The target was a predicted SnoaL-like aldol condensation-catalyzing enzyme from Actinomadura madurae.

Target sequence: MSAEIKNFVQRALAELIQTGDVDAFGKYLSDDFVHRRPDSTRNRVEWLAALRYALGPLAGMRVEILHVLADGDRVVMHSRRGLPGGPEIVVVDVLRVQDGLVAEVWEIIEPVAQAAAHLEWWETAGR

Starting minibinder: SLSEAELLALGALGLLNIYELKLMVNYLKKLAEENEDDEEISEKYKDIAEEIVDKFADAVDEYEETGDKKKFVESLRKIIKNGEKKIYEVKQQ

This is the structural model for those sequences.
Amino acid sequence: MSAEIKNFVQRALAELIQTGDVDAFGKYLSDDFVHRRPDSTRNRVEWLAALRYALGPLAGMRVEILHVLADGDRVVMHSRRGLPGGPEIVVVDVLRVQDGLVAEVWEIIEPVAQAAAHLEWWETAGR
Amino acid sequence: SLSEAELLALGALGLLNIYELKLMVNYLKKLAEENEDDEEISEKYKDIAEEIVDKFADAVDEYEETGDKKKFVESLRKIIKNGEKKIYEVKQQ
Repeated sequence: MSAEIKNFVQRALAELIQTGDVDAFGKYLSDDFVHRRPDSTRNRVEWLAALRYALGPLAGMRVEILHVLADGDRVVMHSRRGLPGGPEIVVVDVLRVQDGLVAEVWEIIEPVAQAAAHLEWWETAGR
Repeated sequence: SLSEAELLALGALGLLNIYELKLMVNYLKKLAEENEDDEEISEKYKDIAEEIVDKFADAVDEYEETGDKKKFVESLRKIIKNGEKKIYEVKQQ
């Protein structure tokens, strides 16, 4: 069960990255799919639209998978990525698989450069 | 006062929203080029890109005056959402 959903998620993402075919990737998503970041929520149509403007520029993005974990119907993928023309980032994706489709993704992104800015308030408060 | 989690989120989200706007503007320029044989459609994509750049500049000016990072992040999110909607509407034509 856990190994199966880890393999499913990795195949779906690898296929998207290798082909750039957003429409084919959409077939892995449930009709009620939701993508969540702390400041935004996108439904299936909105998320696929966002992928269309992002995937061309993200060709050549370096991705290092650090961990892939599963528990029940959820997969957690922990990665480090180099955004072309952008920051180095650490990403955690929590995906929920239901009825053989990805139903939900929570995405947390920490830009490496921004980590120093986050610490600035800590250092100021500690004076 | 903001919590530690809120401060961290504001910092990361600001940077990421700027990067997403950059991607969207570049995509709109590509769409205008791909549709160069249809001046009306091509100009619609160029107009959206110009609006995004103008609204971003306005958001930066407001941030420089107020120092309000949370409002800045929210303004960028709204610009992104509106741009996505406008791209969709042009593609339906």

Nothing was measured at the bench: all structures and effects on binding are a model's predictions.

The first candidate carried Leu8Ser, in the binder's first helix, where the leucine had no lasting contact with the target. Predicted binding was essentially unchanged, and the starting design remained the template, the best design so far and the base for further substitutions. The serine only grazed the target's Gln114, suggesting that this side chain had little to do at the interface.

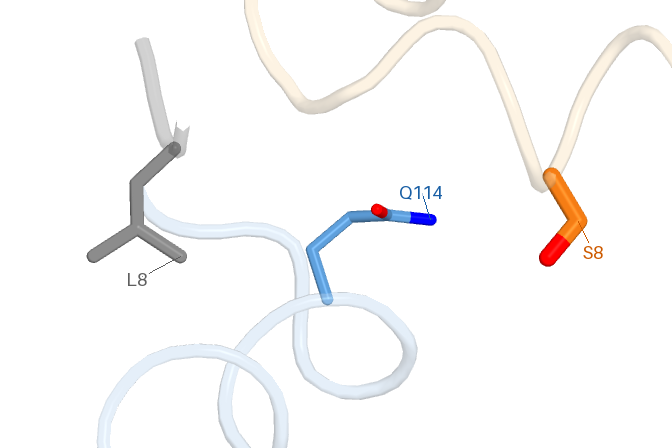
Leu8Ser near the target's Gln114, with the old binder laid onto the new pose, the old side chain in gray, the new one in orange and the target residue in blue. These views use one predicted model apiece and draw its polar contacts as dashes; the description keeps to bonds found in a majority of the models.

Tyr88Ile replaced a tyrosine in the binder's fourth helix that had no steady partner on the target. The substitution was predicted to stabilize the complex, and this candidate became the template. The isoleucine settled against Val45, Glu46 and Ala49 on a target helix, where a compact, branched hydrophobic group probably fitted more easily than a large ring. Elsewhere, the binder's Glu20 gained packing and a hydrogen bond with the target's Tyr53, while the binder's Lys81 lost its salt bridge to the target's Glu46.

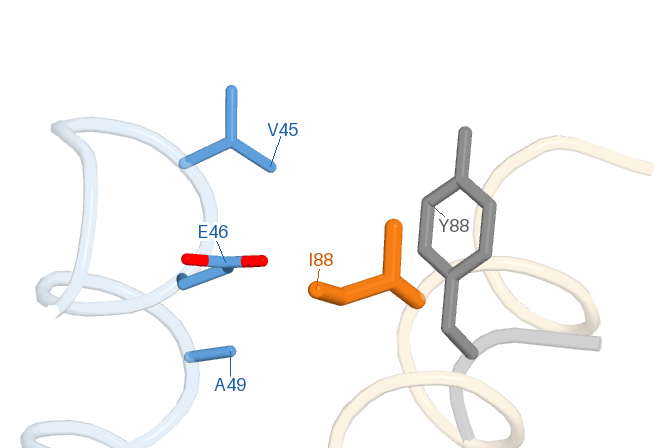
Tyr88Ile beside the target's Val45, Glu46 and Ala49.

Leu7Ile and Glu20Arg came together. In the binder's first helix, Leu7 only brushed the target's Gln114, while Glu20, in its second helix, formed salt bridges with the target's Arg37 and Arg42 and contacted Tyr53. The candidate scored far below the template, and the model could no longer place the binder with confidence. A positive charge facing two arginines was the likely cause, although the two substitutions were not tested apart.

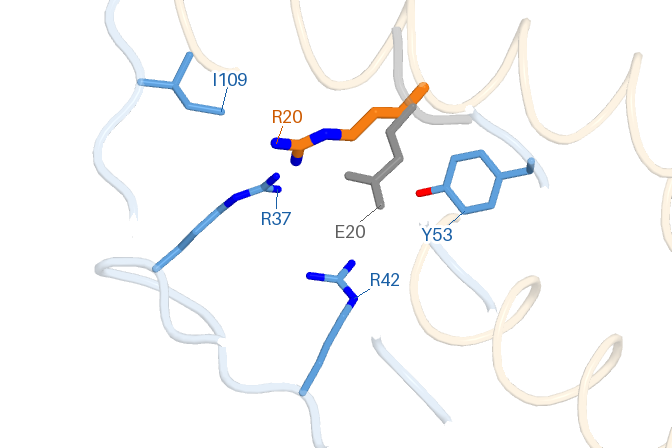
Glu20Arg with the target's Arg37, Arg42, Tyr53 and Ile109.

The next candidate combined Leu15Glu and Lys91Glu. Leu15, in the binder's second helix, rested on the target's Pro87 and Pro111, and Lys91, in its fourth, just reached the target's Arg52. The modelled interaction got stronger, and both substitutions were kept. Glu15 still lay against Pro87 but no longer Pro111, and Glu91 only skimmed Arg52. The binder's Glu20 lost its bridge to the target's Arg37, while a close approach of like charges, between binder Arg77 and target Arg42, disappeared. A more negative binder may have suited this arginine-rich surface, but the contacts gave no clear explanation.

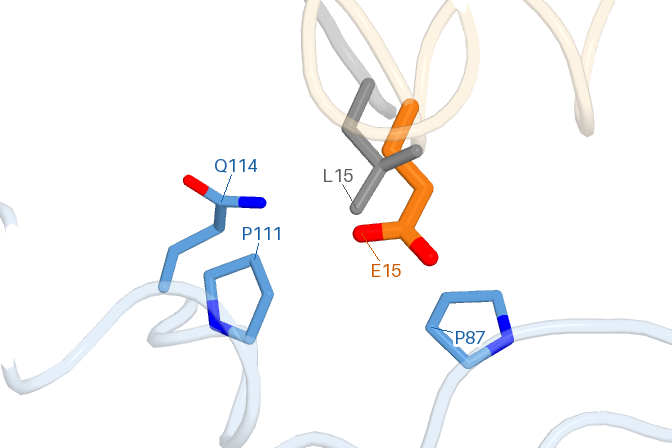
Leu15Glu near the target's Pro87, Pro111 and Gln114.

Ile88Asn put a polar amide in place of the isoleucine that sat against the target's Val45, Glu46 and Ala49. Predicted binding was weaker, so the isoleucine stayed. Asparagine kept only a glancing contact with Val45, and among several shifts elsewhere, the binder's Arg77 lost its salt bridge to the target's Asp39. Since the two side chains are broadly similar in size, the patch seemed to need a nonpolar surface as well as a suitable shape.

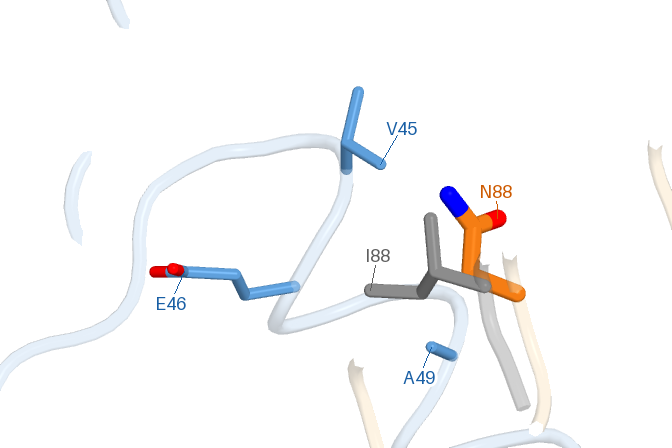
Ile88Asn alongside the target's Val45, Glu46 and Ala49.

Glu20Asp and Arg77Lys each preserved a charge. In the template, the binder's Glu20 paired with the target's Arg42 and both touched and hydrogen-bonded to Tyr53, while Arg77, in the binder's fourth helix, paired with the target's Asp39. Together the substitutions were predicted to destabilize the complex severely. Lys77 maintained the contacts with Asp39, but Asp20 lost the salt bridge and hydrogen bond and scarcely reached Tyr53. Aspartate is one methylene shorter than glutamate, so the likeliest reading was that the charge now stopped short of its partners.

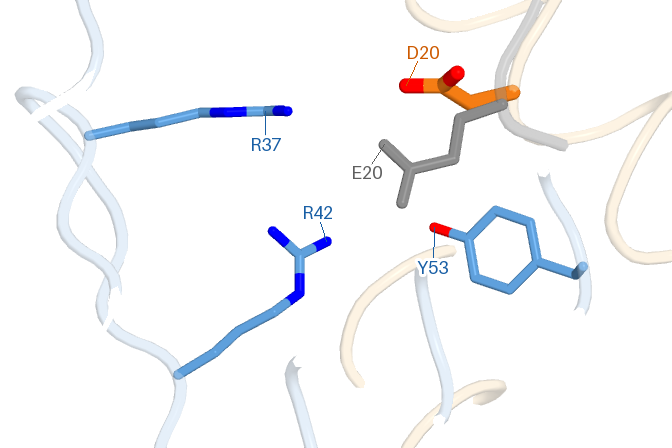
Glu20Asp with the target's Arg37, Arg42 and Tyr53.

Another candidate joined Glu20Trp to Tyr27Thr, both in the binder's second helix. The glutamate engaged the target's Arg42 and Tyr53, and the tyrosine leaned on the target's Arg52 and Tyr53. The modelled interaction got much weaker, and no reliable bound arrangement emerged. Tryptophan is bulky and cannot form a salt bridge, while threonine offers far less packing surface than an aromatic ring, so either or both could have been responsible.

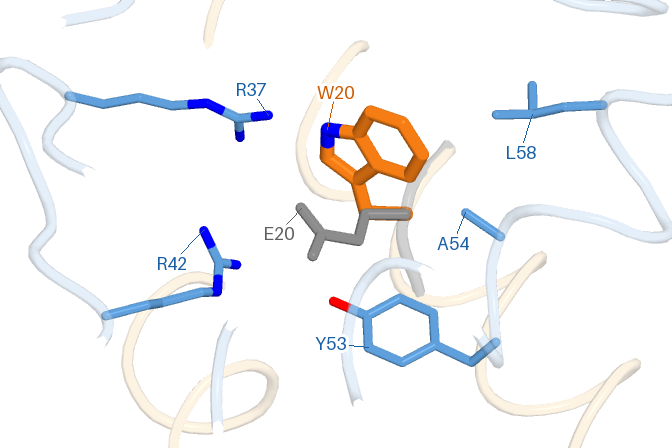
Glu20Trp among the target's Arg37, Arg42, Tyr53, Ala54 and Leu58.

Leu8Ser returned, now with Asn17Gln in the binder's second helix. Neither old residue held a steady target contact in the template. This candidate scored above the template and replaced it. Ser8 stayed clear of the target, and Gln17 made only light contact with the target's Asp39. Because Leu8Ser alone had been neutral in the starting design, the longer reach of glutamine was a plausible contributor, though so faint a contact explained little.

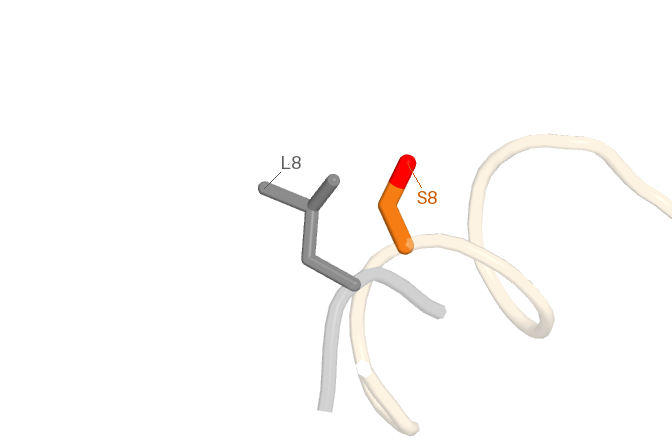
Leu8Ser, with no target residue near enough to be drawn.

Glu20Asp was then paired with Glu91Lys. The binder's Glu20 by now bridged to both Arg37 and Arg42 of the target again and still engaged Tyr53, while its Glu91 grazed the target's Arg52. Predicted binding was far weaker. Asp20 retained only a trace of contact with Tyr53, Lys91 found no steady partner, and the binder's Tyr19 came away from the target's Leu58. The charge reversal may have added to the loss, but both aspartate candidates had shed the polar network at position 20, again implicating side-chain length.

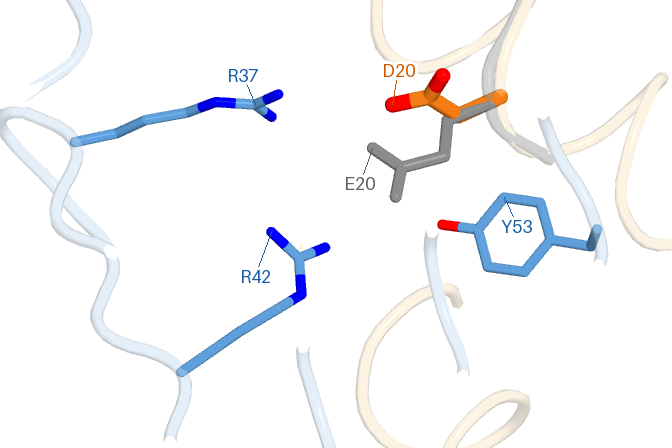
Glu20Asp shown against the target's Arg37, Arg42 and Tyr53.

Ile88Tyr restored the starting residue where isoleucine covered the target's Val45, Glu46 and Ala49. The candidate scored far below the template. Tyrosine rested on Val45 alone, and the binder's Glu20 lost both its bridge to the target's Arg42 and its hold on Tyr53. The bulky ring may have shifted how the binder sat, which would explain why a substitution in one helix disturbed contacts made by another.

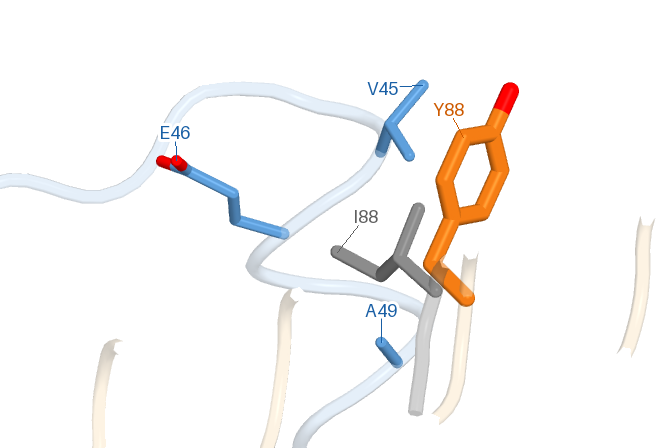
Ile88Tyr next to the target's Val45, Glu46 and Ala49.

Glu84Asp shortened an acid in the binder's fourth helix that lay against the target's Arg42 and Tyr53, making a salt bridge to the first and a hydrogen bond to the second. The modelled interaction got weaker. Aspartate preserved both polar links but lost the packing, which suggested that glutamate's extra carbon supplied useful contact surface.

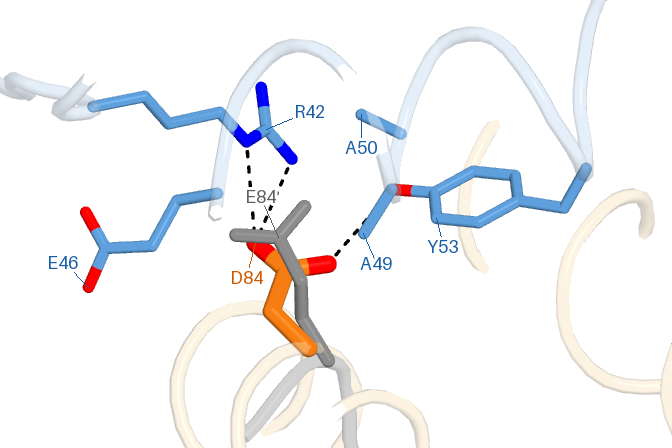
Glu84Asp with the target's Arg42, Tyr53 and neighboring residues.

Glu20Ala and Glu84Arg changed both binder glutamates that engaged the target's Arg42 and Tyr53, with Glu20 also reaching Arg37. The pair was predicted to destabilize the complex greatly, leaving the binder's position too uncertain for contacts to be read. Removing one negative charge and reversing the other probably turned attraction to the target's arginines into repulsion, although each substitution's share was unknown.

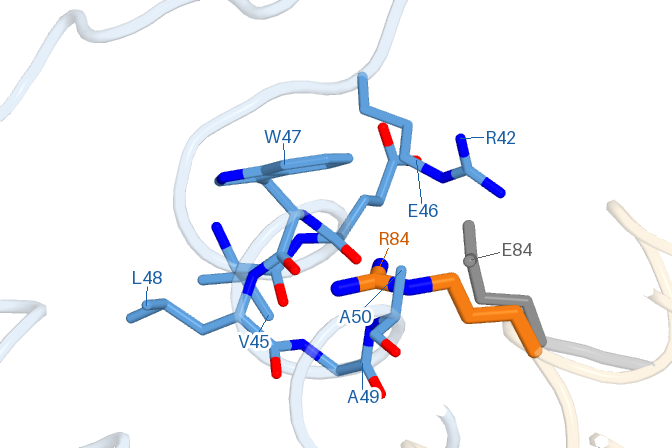
Glu84Arg, with the candidate laid onto the earlier design's pose, near the target's Arg42 and the stretch from Val45 to Ala50.

Glu91Tyr placed an aromatic ring where the binder's glutamate lightly touched the target's Arg52. It scored about level with the template, which was retained. Tyrosine made the same marginal contact, so a negative charge seemed unnecessary at this peripheral position.

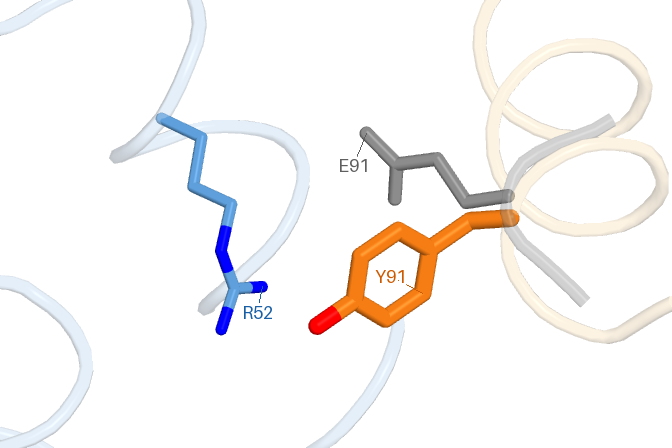
Glu91Tyr near the target's Arg52.

Leu16Asp altered a leucine in the binder's second helix that nestled against the target's Ile89-neighboring strand residues Ile109 and Pro111. Predicted binding became much weaker. Aspartate still met Pro111 but lost Ile109. A short, charged group is costly to pull out of water, and this nonpolar patch probably offered nothing in return.

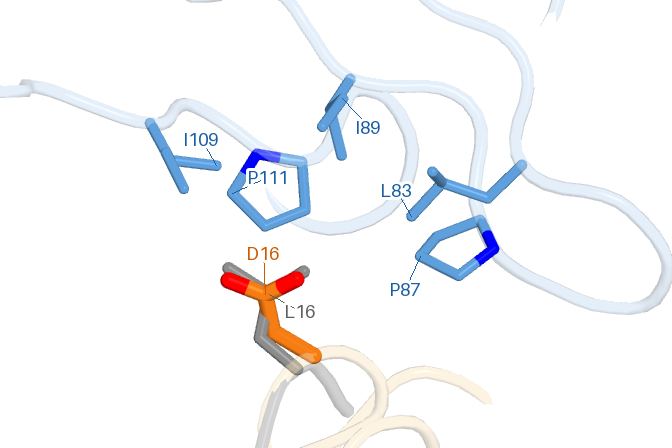
Leu16Asp among the target's Leu83, Pro87, Ile89, Ile109 and Pro111.

Leu16Met was tried with Met24Tyr, further along the same binder helix. The leucine contacted the target's Ile109 and Pro111, and the methionine rested on the target's Tyr53. The modelled interaction got far weaker. Met16 kept Ile109 but traded Pro111 for the target's Leu83, and Tyr24 remained against Tyr53. Meanwhile, the binder lost the salt bridge from Glu20 to the target's Arg42 and the hydrogen bond from Glu84 to Tyr53. Altered shape at either position may have pushed that polar network out of alignment.

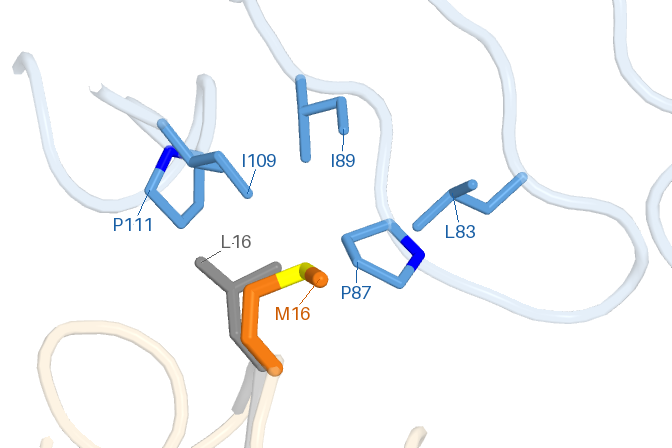
Leu16Met with the target's Leu83, Pro87, Ile89, Ile109 and Pro111.

Ala12Gly and Ile87Leu were made together. Ala12, in the loop before the binder's second helix, touched the target's Gln114 and made a backbone hydrogen bond with it, while Ile87, in its fourth helix, brushed the target's Tyr53. Predicted binding was stronger, and this candidate became the template. Gly12 now only skimmed Gln114, and Leu87 had just a light contact with Tyr53, so the contacts did not account for the gain. A more flexible loop or leucine's greater preference for helices might have helped.

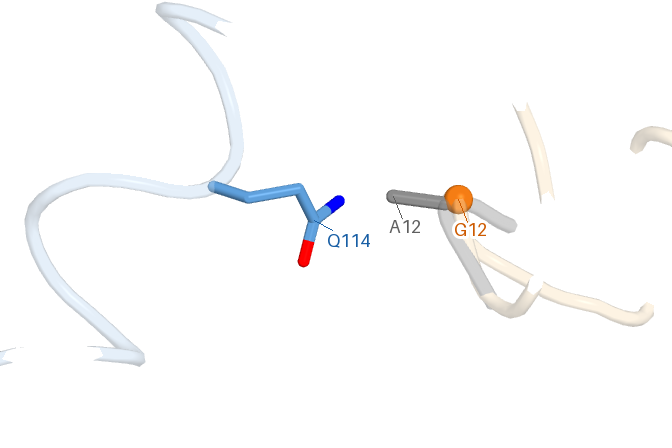
Ala12Gly beside the target's Gln114.

Tyr19Ala and Met24Ile both fell in the binder's second helix. The tyrosine spread across the target's Leu58 and the stretch from Leu83 to Pro87, hydrogen-bonding to the backbone of Pro84, and the methionine lay on the target's Tyr53. The candidate scored far below the template. Ala19 had no persistent target contact, whereas Ile24 still met Tyr53, now joined by the binder's Leu23. Losing the broad ring and its hydroxyl was the more likely cause, though it was not tested alone.

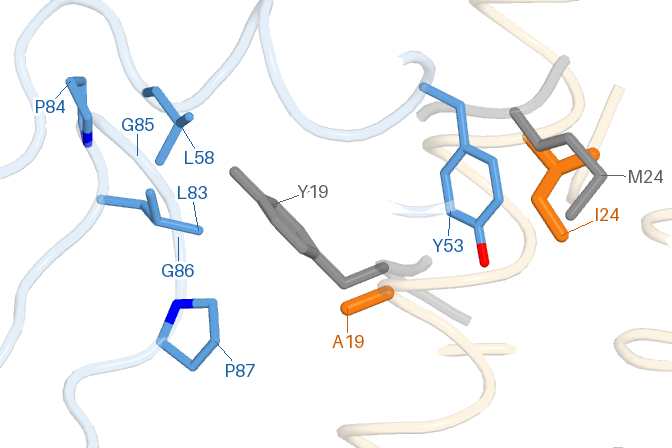
Tyr19Ala and Met24Ile with the target's Tyr53, Leu58 and Leu83 through Pro87.

The best design overall was the candidate that added Ala12Gly and Ile87Leu to the earlier Tyr88Ile, Leu15Glu, Lys91Glu, Leu8Ser and Asn17Gln. It scored far above the starting design, and its interface was predicted with confidence.

Final minibinder: SLSEAELSALGGLGELQIYELKLMVNYLKKLAEENEDDEEISEKYKDIAEEIVDKFADAVDEYEETGDKKKFVESLRKIIKNGEKKLIEVEQQ

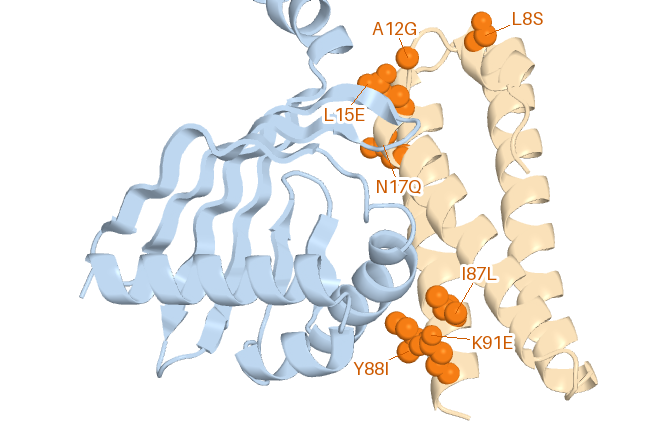
The whole final complex, with the target in pale blue, the binder in pale orange and the side chains that differ from the start as orange spheres.

Against this target, the predictions favored glutamates at binder positions 20 and 84, both engaging the target's Arg42 and Tyr53, with Glu20 also reaching Arg37. Around that polar center, they favored a compact hydrophobic residue such as isoleucine at 88 for the target's Val45, Glu46 and Ala49, leucine at 16 for its Ile109 and Pro111, and tyrosine at 19 for its Leu58 and Leu83 to Pro87. The binder's Met24 and Tyr27 added packing around the target's Tyr53, and its Arg77 paired with the target's Asp39. Binder positions 8 and 91 appeared tolerant.

The clearest things to avoid in the binder were aspartate at 16 or 84 and a polar amide or bulky ring at 88. Candidates that replaced Glu20 or removed the Tyr19 ring also had much weaker predicted binding, though each carried a second substitution. Matching the target's charge did not seem sufficient: the predictions favored acids long enough to both reach and pack against their partners, flanked by nonpolar side chains of the right shape.